The target was programmed cell death protein 5 from the parasite Babesia, in the form of the sequence given here, which may be one domain of the protein.

Target sequence: MDGMDFNAAAQNAQATAQNKQEEEAKRESLMEARRMTLRTLLTVEAQERLNRIAIVKPDKALKIENYLLQTVFAAGRRNKMDDSELKHLIEVMSGGNTSTISNIKVCCIIR

The site lay almost entirely on helices. One stretch of it ran through K26, L30, A33, R34 and T37, a second through L62, N66 and L69 to A75, and a third through I101 to I110, which ended in a loop. Its surface mixed nonpolar side chains (L30, L69, F73, V106, I110) with basic ones (K26, R34, K105) and a few polar ones (Q70, S102). The binder was an antibody Fv, with heavy chain HC and light chain LC, each numbered sequentially from its first residue.

Starting binder: VH: EVQLVESGGGLVQPGGSLRLSCAASGFSILFYEIHWVRQAPGKGLEWVASIFPLALTTSYADSVKGRFTISADTSKNTAYLQMNSLRAEDTAVYYCARQTSYGFGYWGQGTLVTVSS VL: DIQMTQSPSSLSASVGDRVTITCRASQSIYISLAWYQQKPGKAPKLLIYSSDKRQSGVPSRFSGSRSGTDFTLTISSLQPEDFATYYCQQSRTPVRTFGQGTKVEIK

This is the structural model for those sequences.
């Protein structure tokens, strides 16, 4: 193998590693922004419930978080959602009743 | 100052593809819904798609599902609309808009897409 | 999807006239209704949000109201700059829907 082939392979490996670092940094920044935003929307007890769900069922927790950000955050709600409100929301989402979810969105959103 | 600037419009044949860009300034697209709205010549407004990067959510009009993909690159503060399998009825001026608590308060200037043989 | 039926499709009016445009939703959208003004070759401009709230910088001659699923935009005294096309838009659901538009023309 000539030195040009080795140098090109090394440069490609370095570029790939740099791209992977950048993608991970972007992902970490997004997740931190999500955590910080969710902390403003939920009481401590509600956040702890969501944290417990995330340990056992991370996909379910992600869906709950996305819904909170899409509805509660987007509406600019000032009061934090307490644990009983969060439990109710989760029960509605688990029941699959989209009309009830729509009513919650109307209640909380200035659209 | 909040600004949205669309680009990437042009002439394309039926079945072709085109990618539109919505470059945002004065705010971070991470925290806001970005919407695409189109208007065929002489016709009304038609909502196309939305993305909310923070909430990891997208939505599409039935007329474009499976053909169009909305995405965002928060590091470039730009949203994209990838349009595939284009049809004559997709001919329109395409606007991007930012949802506020109050509605679509900020709009770009629009970019023209013409789908014609 | 929620249909928004807007009427009339066009109207002719003179400066100083009171103009009323209506929009009916096919199901309840509560107050989640906005009105936009669009002039030829320009992007739409938000006038009214949450059915009856005026956007900043919009003249007080523009007002909105709601009765159930019926929504009304009123221009109390039409000015030369108000000749445009007006659209209602619901935001109750993630999928947005516009009315067909109302063109306000000079008589």
């Amino acid at each position: 193998m000539d030195g040009m082939d080795f140098n090109a392979a090394a440069q490609n490996a370095q570029a790939t590693a740099q791209n992977k670092q950048e993608e991970e940094a972007k992902r970490e920044s997004l997740m931190e922004a999500r955590r910080m935003t969710l902390r403003t929307l939920l009481t401590v007890e509600a956040q702890e419930r969501l944290n417990r769900i995330a340990i056992v069922k991370p996909d379910k927790a992600l869906k709950i978080e996305n819904y909170l950000l899409q509805t509660v955050f987007a509406a600019g709600r000032r009061n934090k959602m307490d644990d009983s409100e969060l439990k109710h929301l989760i029960e509605v989402m688990s029941g699959g009743n989209t009309s009830t979810i729509s009513n919650i969105k109307v209640c909380c959103i200035i659209r | 100052e909040v600004q949205l600037v669309e680009s990437g419009g042009g002439l394309v044949q039926p079945g072709g593809s085109l990618r539109l860009s919505c470059a945002a300034s004065g705010f971070s697209i991470l925290f806001y819904e970005i919407h695409w709205v189109r208007q065929a010549p002489g016709k009304g407004l038609e909502w196309v798609a939305s993305i909310f990067p923070l909430a990891l959510t997208t939505s599409y009009a039935d007329s474009v599902k499976g053909r169009f993909t909305i995405s965002a690159d928060t590091s470039k503060n730009t949203a994209y609309l990838q349009m595939n399998s284009l049809r004559a009825e997709d001919t329109a001026v395409y606007y991007c808009a930012r949802q506020t608590s109050y509605g679509f308060g900020y709009w770009g200037q629009g970019t023209l897409v013409t789908v014609s043989s | 999807d929620i249909q928004m039926t807007q009427s009339p499709s066009s109207l002719s009016a003179s400066v100083g006239d009171r103009v009323t445009i209506t929009c009916r939703a096919s199901q309840s959208i509560y107050i989640s209704l906005a009105w936009y003004q669009q002039k030829p070759g320009k992007a739409p401009k938000l006038l009214i949000y949450s059915s009856d709230k005026r956007q900043s910088g919009v003249p007080s001659r523009f007002s909105g109201s709601r009765s159930g699923t019926d929504f009304t935009l009123t221009i109390s005294s039409l000015q030369p700059e108000d000749f445009a096309t007006y659209y209602c838009q619901q935001s109750r659901t993630p999928v947005r829907t516009f009315g067909q538009g109302t063109k306000v023309e000079i008589k």

In the starting design, HC supplied most of the contacts. L54 in CDR-H2 lay against target A33, R34, T37, L69 and F73, and its backbone hydrogen-bonded to R34. F52, A55, L56 and T57 of the same loop covered parts of R34, L69, Q70 and F73, F31 met F73, and framework S75 hydrogen-bonded to K26. Every structure and every verdict below was computed, and no binding was measured.

The first variant combined HC L54->F, HC T57->D and LC P94->R. It was predicted to be strongly damaging, so the starting design stayed the best design so far. L54 had held the broadest set of contacts in the interface, T57 had rested on target Q70, and P94 had only grazed Q70. The model gave no reliable placement for the variant, so there were no new contacts to compare. The bulkier phenylalanine may have fitted poorly where leucine had been, but the three edits were not separated.

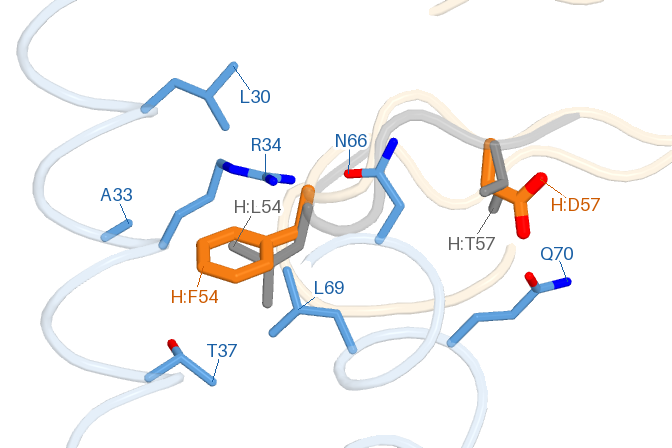
HC L54->F and T57->D, with the old side chains in gray, the new ones in orange and target residues L30, A33, R34, T37, N66, L69 and Q70 in blue. Each close-up shows one of several predicted models, with close polar atoms joined by dashes; a bond that most other predictions lack is treated as absent in the text.

The next variant carried one edit in CDR-H3, HC S101->R. This was predicted to be advantageous, and R101 was carried forward. S101 had made only slight contact with target A74; R101 touched A74 and A75, just as lightly. The longer side chain reached a little further, but contacts this faint do not really explain the gain.

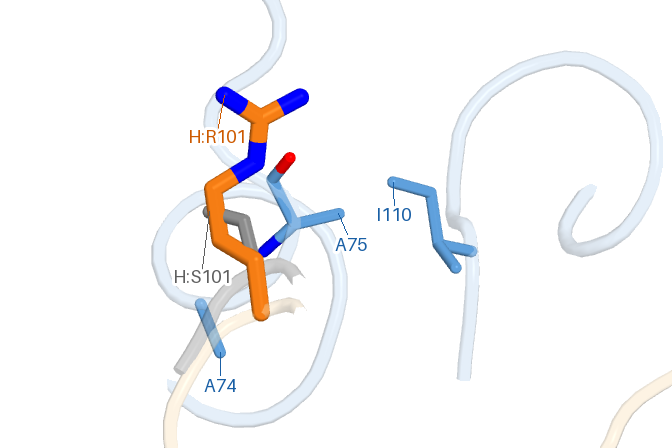
HC S101->R near target residues A74, A75 and I110.

LC R96->K, in CDR-L3, followed. The edit was predicted to be tolerated, with no real change, and R96 was kept. R96 had sat near target R111, a residue of the same charge, and K96 had no lasting contact with the target. Since both side chains are positively charged, the swap probably altered little.

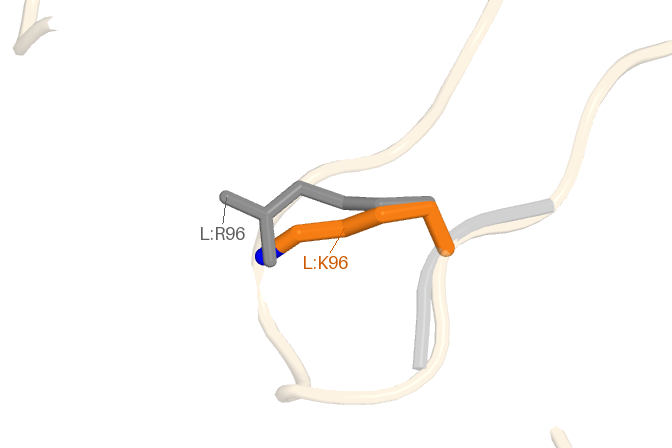
LC R96->K, with no target residue close enough to be drawn.

Two further CDR-L3 edits came together: LC R92->Y plus LC P94->N. The pair was predicted to be advantageous and became part of the best design so far. R92 had lightly touched target S102, K105 and R111, while Y92 lay against I104. P94 had brushed Q70 and R111; N94 hydrogen-bonded through its side chain to the backbone of S102, and backbone to backbone with N103. Removing a positive charge beside basic K105 and R111 probably helped, though the share owed to each edit is unknown.

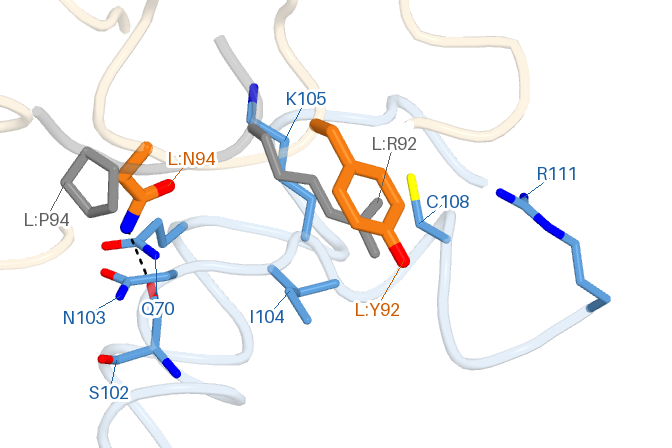
LC R92->Y and P94->N near target residues Q70, S102, N103, I104, K105, C108 and R111.

HC T100->S plus LC S51->A changed two residues that had no steady contact with the target. The variant was predicted to be tolerated, about level with the best design so far, which stayed unchanged. Neither new side chain gained a contact. Elsewhere in the model, HC T57 no longer rested on Q70 and HC S75 lost its hydrogen bond to K26, shifts that the edits themselves do not explain.

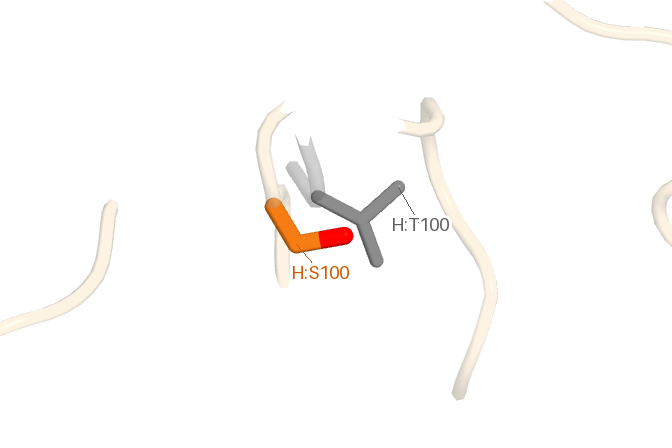
HC T100->S, with no target residue close enough to be drawn.

The next variant joined HC T57->S, LC I31->N and LC S32->F. An advantageous effect was predicted, and all three edits were carried forward. S57 still lay against target Q70 and now hydrogen-bonded to it as well. In CDR-L1, N31 only grazed I110, but F32, where serine had made no steady contact, packed against K105 and I110. The backbones of LC S91 and Y92 also gained hydrogen bonds, to K105 and S102 respectively, while HC S75 lost its bond to K26. The new aromatic surface against nonpolar I110 was a likely contributor, but no edit can be credited alone.

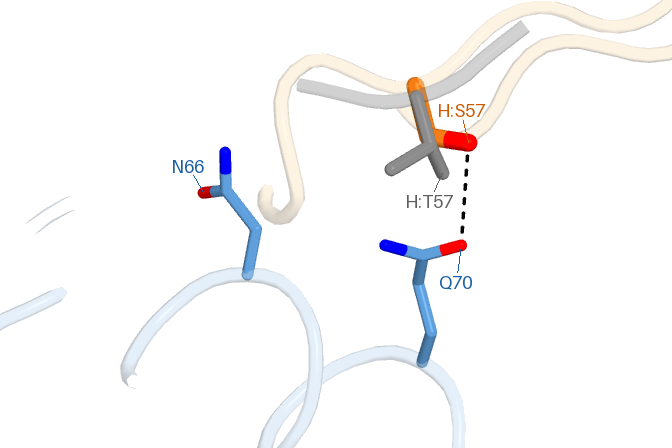
HC T57->S near target residues N66 and Q70.

HC F52->N, HC R101->S and LC S91->Y were then combined. The result was predicted to be strongly damaging, and none of the edits was kept. F52 had packed against target L69, Q70 and F73, whereas N52 only skimmed Q70 and F73. S101 gave up the arginine's packing on A75 and its hydrogen bond to the backbone of G76, and Y91 lost the backbone bond to K105. The whole binder also shifted on the target. Loss of nonpolar surface at position 52 may have contributed, but this variant could not show how much.

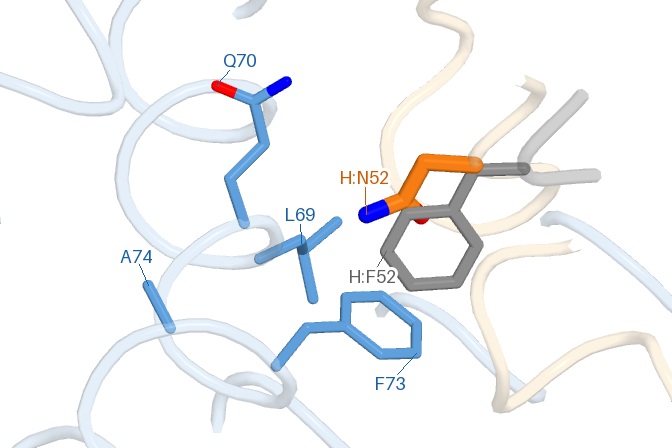
HC F52->N near target residues L69, Q70, F73 and A74.

The following variant held HC P53->V and HC G103->S. It was predicted to be advantageous, and both edits entered the best design so far. Neither residue explained this directly: V53 touched target L30 as faintly as P53 had, and position 103 made no steady contact before or after. The visible change was at their neighbor HC Y102, whose side chain now hydrogen-bonded to the backbone of T71 and packed against A75 and K105, while R101 lost its packing on A75. How the edits led to this is not clear from the contacts.

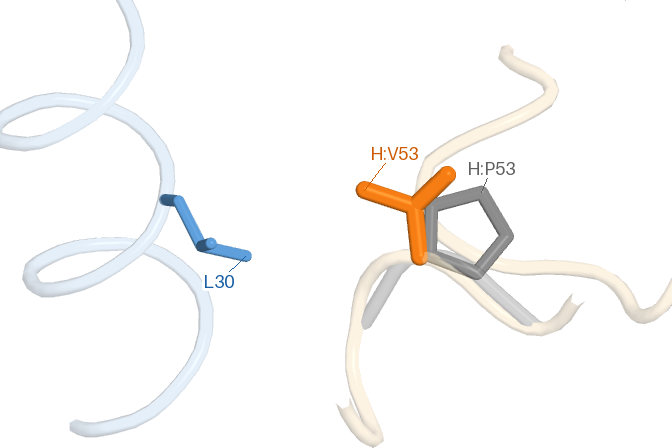
HC P53->V near target residue L30.

HC F52->N returned, this time alone. By itself it was predicted to be damaging, and F52 was retained. The phenylalanine's packing on target L69, Q70 and F73 shrank to a light touch on L69 and Q70, and new packing of HC Y102 on A74 did not make up for it. A small polar side chain is probably a poor match for nonpolar L69 and F73. This also suggests that F52->N accounted for part of the loss in the earlier combination.

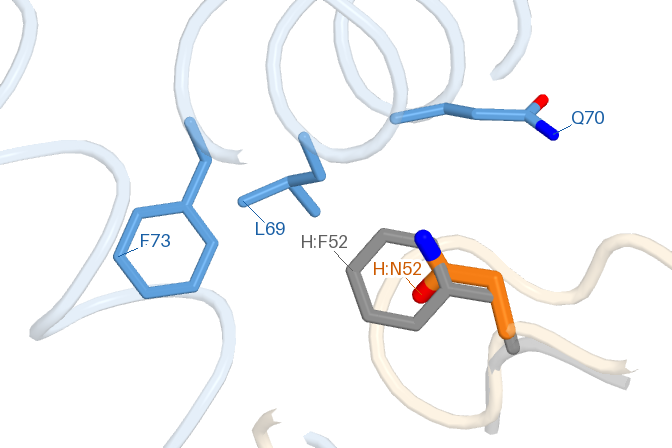
HC F52->N alone, near target residues L69, Q70 and F73.

Another CDR-H2 variant paired HC L54->V with HC L56->I. Although both edits were conservative, they were together predicted to be strongly damaging, and both leucines stayed. V54 kept the backbone hydrogen bond to target R34 and packed on R34 and F73, but gave up A33, T37 and L69. I56 still covered R34 and added L30. Elsewhere, HC A55 no longer packed on Q70, and the salt bridge between HC D73 and K26 was gone. Valine's smaller side chain probably filled the site less well, though the effect of L56->I was not isolated.

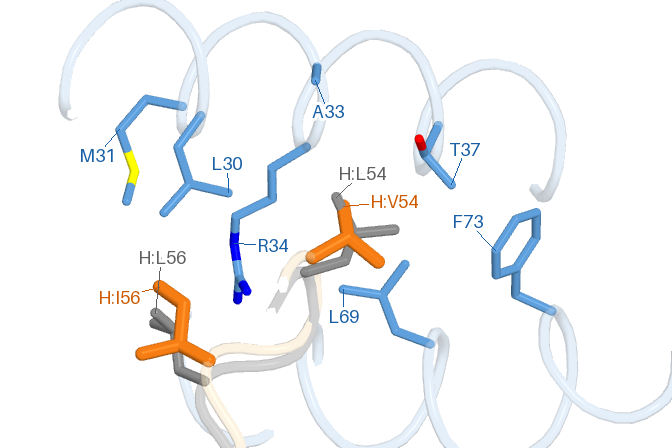
HC L54->V and L56->I near target residues L30, M31, A33, R34, T37, L69 and F73.

HC R101->Y was made alone. The edit was predicted to be tolerated, with no clear change, so R101 remained. R101 had lightly touched target A74 and A75; Y101 packed more firmly on A75. Alanine offers little surface, which may be why the extra packing brought no benefit.

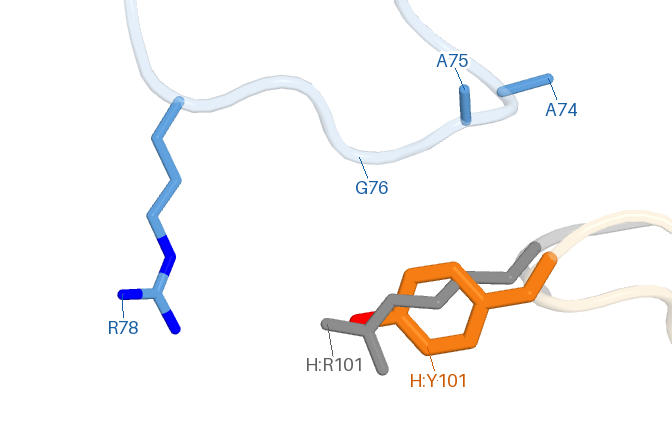
HC R101->Y near target residues A74, A75, G76 and R78.

LC Y30->G was joined to LC Y92->L. The pair was predicted to be tolerated, and the best design so far kept both tyrosines. G30 lost the packing of Y30 on target V106 and I110. L92 still packed on S102, exchanged V106 for K105, and kept its backbone hydrogen bond to K105 but not the one to S102. Leucine's nonpolar bulk may have been an adequate stand-in at position 92, although opposing effects of the two edits cannot be excluded.

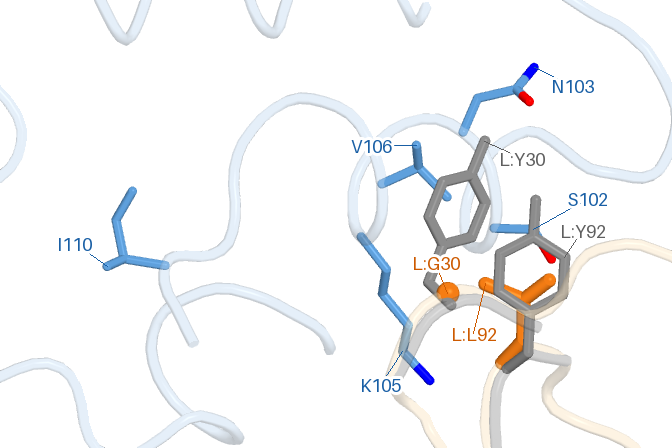
LC Y30->G and Y92->L near target residues S102, N103, K105, V106 and I110.

HC A55->N, HC L56->E and HC R101->Y made up the next variant. It was predicted to be strongly damaging and was not carried forward. A55 had packed on target L69 and Q70, and L56 on R34; the model offered no trustworthy pose to replace those contacts. Because R101->Y had been tolerated alone, the fault probably lay with A55->N, L56->E or both. Larger, more polar side chains may have suited this close-packed loop badly.

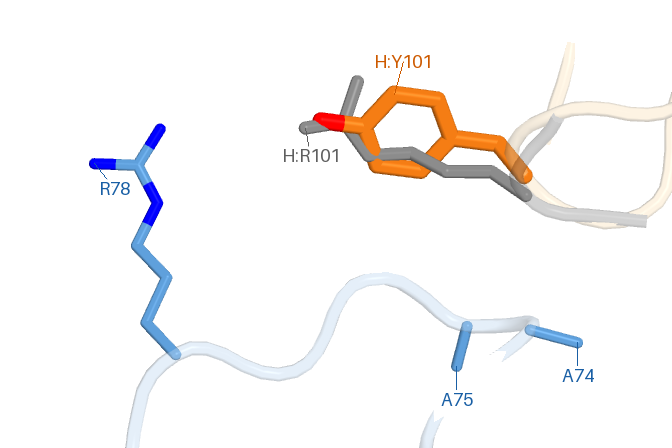
HC R101->Y near target residues A74, A75 and R78.

HC S57->L was combined with LC Y92->E. This variant was predicted to be damaging, and S57 and Y92 were kept. L57 still packed on target Q70 but lost the hydrogen bond, which a leucine side chain cannot make. E92 hydrogen-bonded to S102 and kept the backbone bond to K105, but lost the tyrosine's packing on V106. The two losses were not separated.

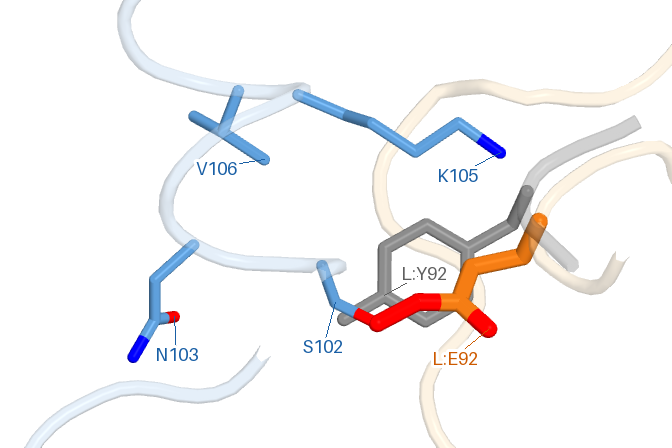
LC Y92->E near target residues S102, N103, K105 and V106.

HC L54->Y, LC N31->S and LC N94->Y were introduced together. The combination was predicted to be strongly damaging, and the best design so far was unchanged. L54 had kept its wide contacts with target A33, R34, T37, L69 and F73, N94 had packed on I101, and N31 had barely reached I110. Again no dependable pose emerged. Tyrosine's size and polar end may have been ill suited to the place of L54, but the edits were not tried apart.

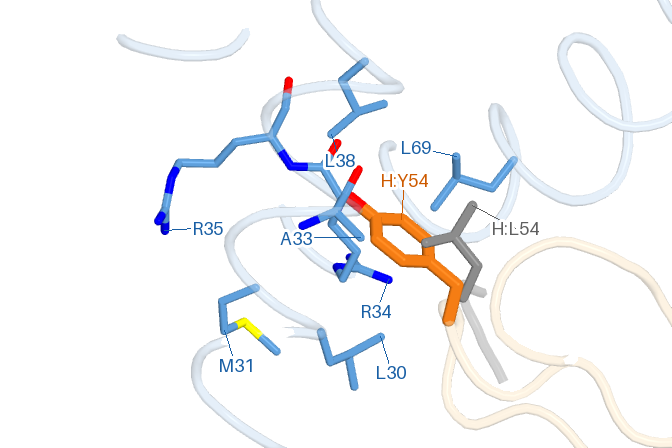
HC L54->Y near target residues L30, M31, A33, R34, R35, L38 and L69.

The best design overall therefore carried HC P53->V, T57->S, S101->R and G103->S with LC I31->N, S32->F, R92->Y and P94->N. It was predicted to be far better than the starting design, with a confidently modelled interface.

Final binder: VH: EVQLVESGGGLVQPGGSLRLSCAASGFSILFYEIHWVRQAPGKGLEWVASIFVLALSTSYADSVKGRFTISADTSKNTAYLQMNSLRAEDTAVYYCARQTRYSFGYWGQGTLVTVSS VL: DIQMTQSPSSLSASVGDRVTITCRASQSIYNFLAWYQQKPGKAPKLLIYSSDKRQSGVPSRFSGSRSGTDFTLTISSLQPEDFATYYCQQSYTNVRTFGQGTKVEIK

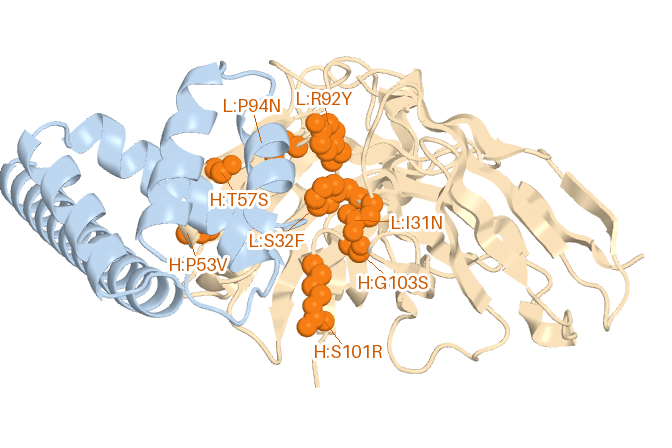
The whole final complex, with the target in pale blue, the binder in pale orange and the side chains that differ from the start as orange spheres.

For this target, the predictions favored a nonpolar CDR-H2 core. HC F52 was the clearest case, since asparagine alone was damaging there against target L69 and F73. HC L54 seemed to need leucine itself: phenylalanine, valine and tyrosine all appeared in strongly damaging variants, though never alone. HC A55 and L56 were best left small and nonpolar, respectively, with the same reservation. At HC 57, a small side chain able to hydrogen-bond to Q70 looked best. HC 101 favored arginine over serine and accepted tyrosine. On LC, an aromatic residue at 32 and asparagine at 94 belonged to favorable combinations, and position 92 suited tyrosine or perhaps leucine better than arginine near basic K105 and R111. The predictions advised against polar replacements in the CDR-H2 core, and against resizing L54 even modestly.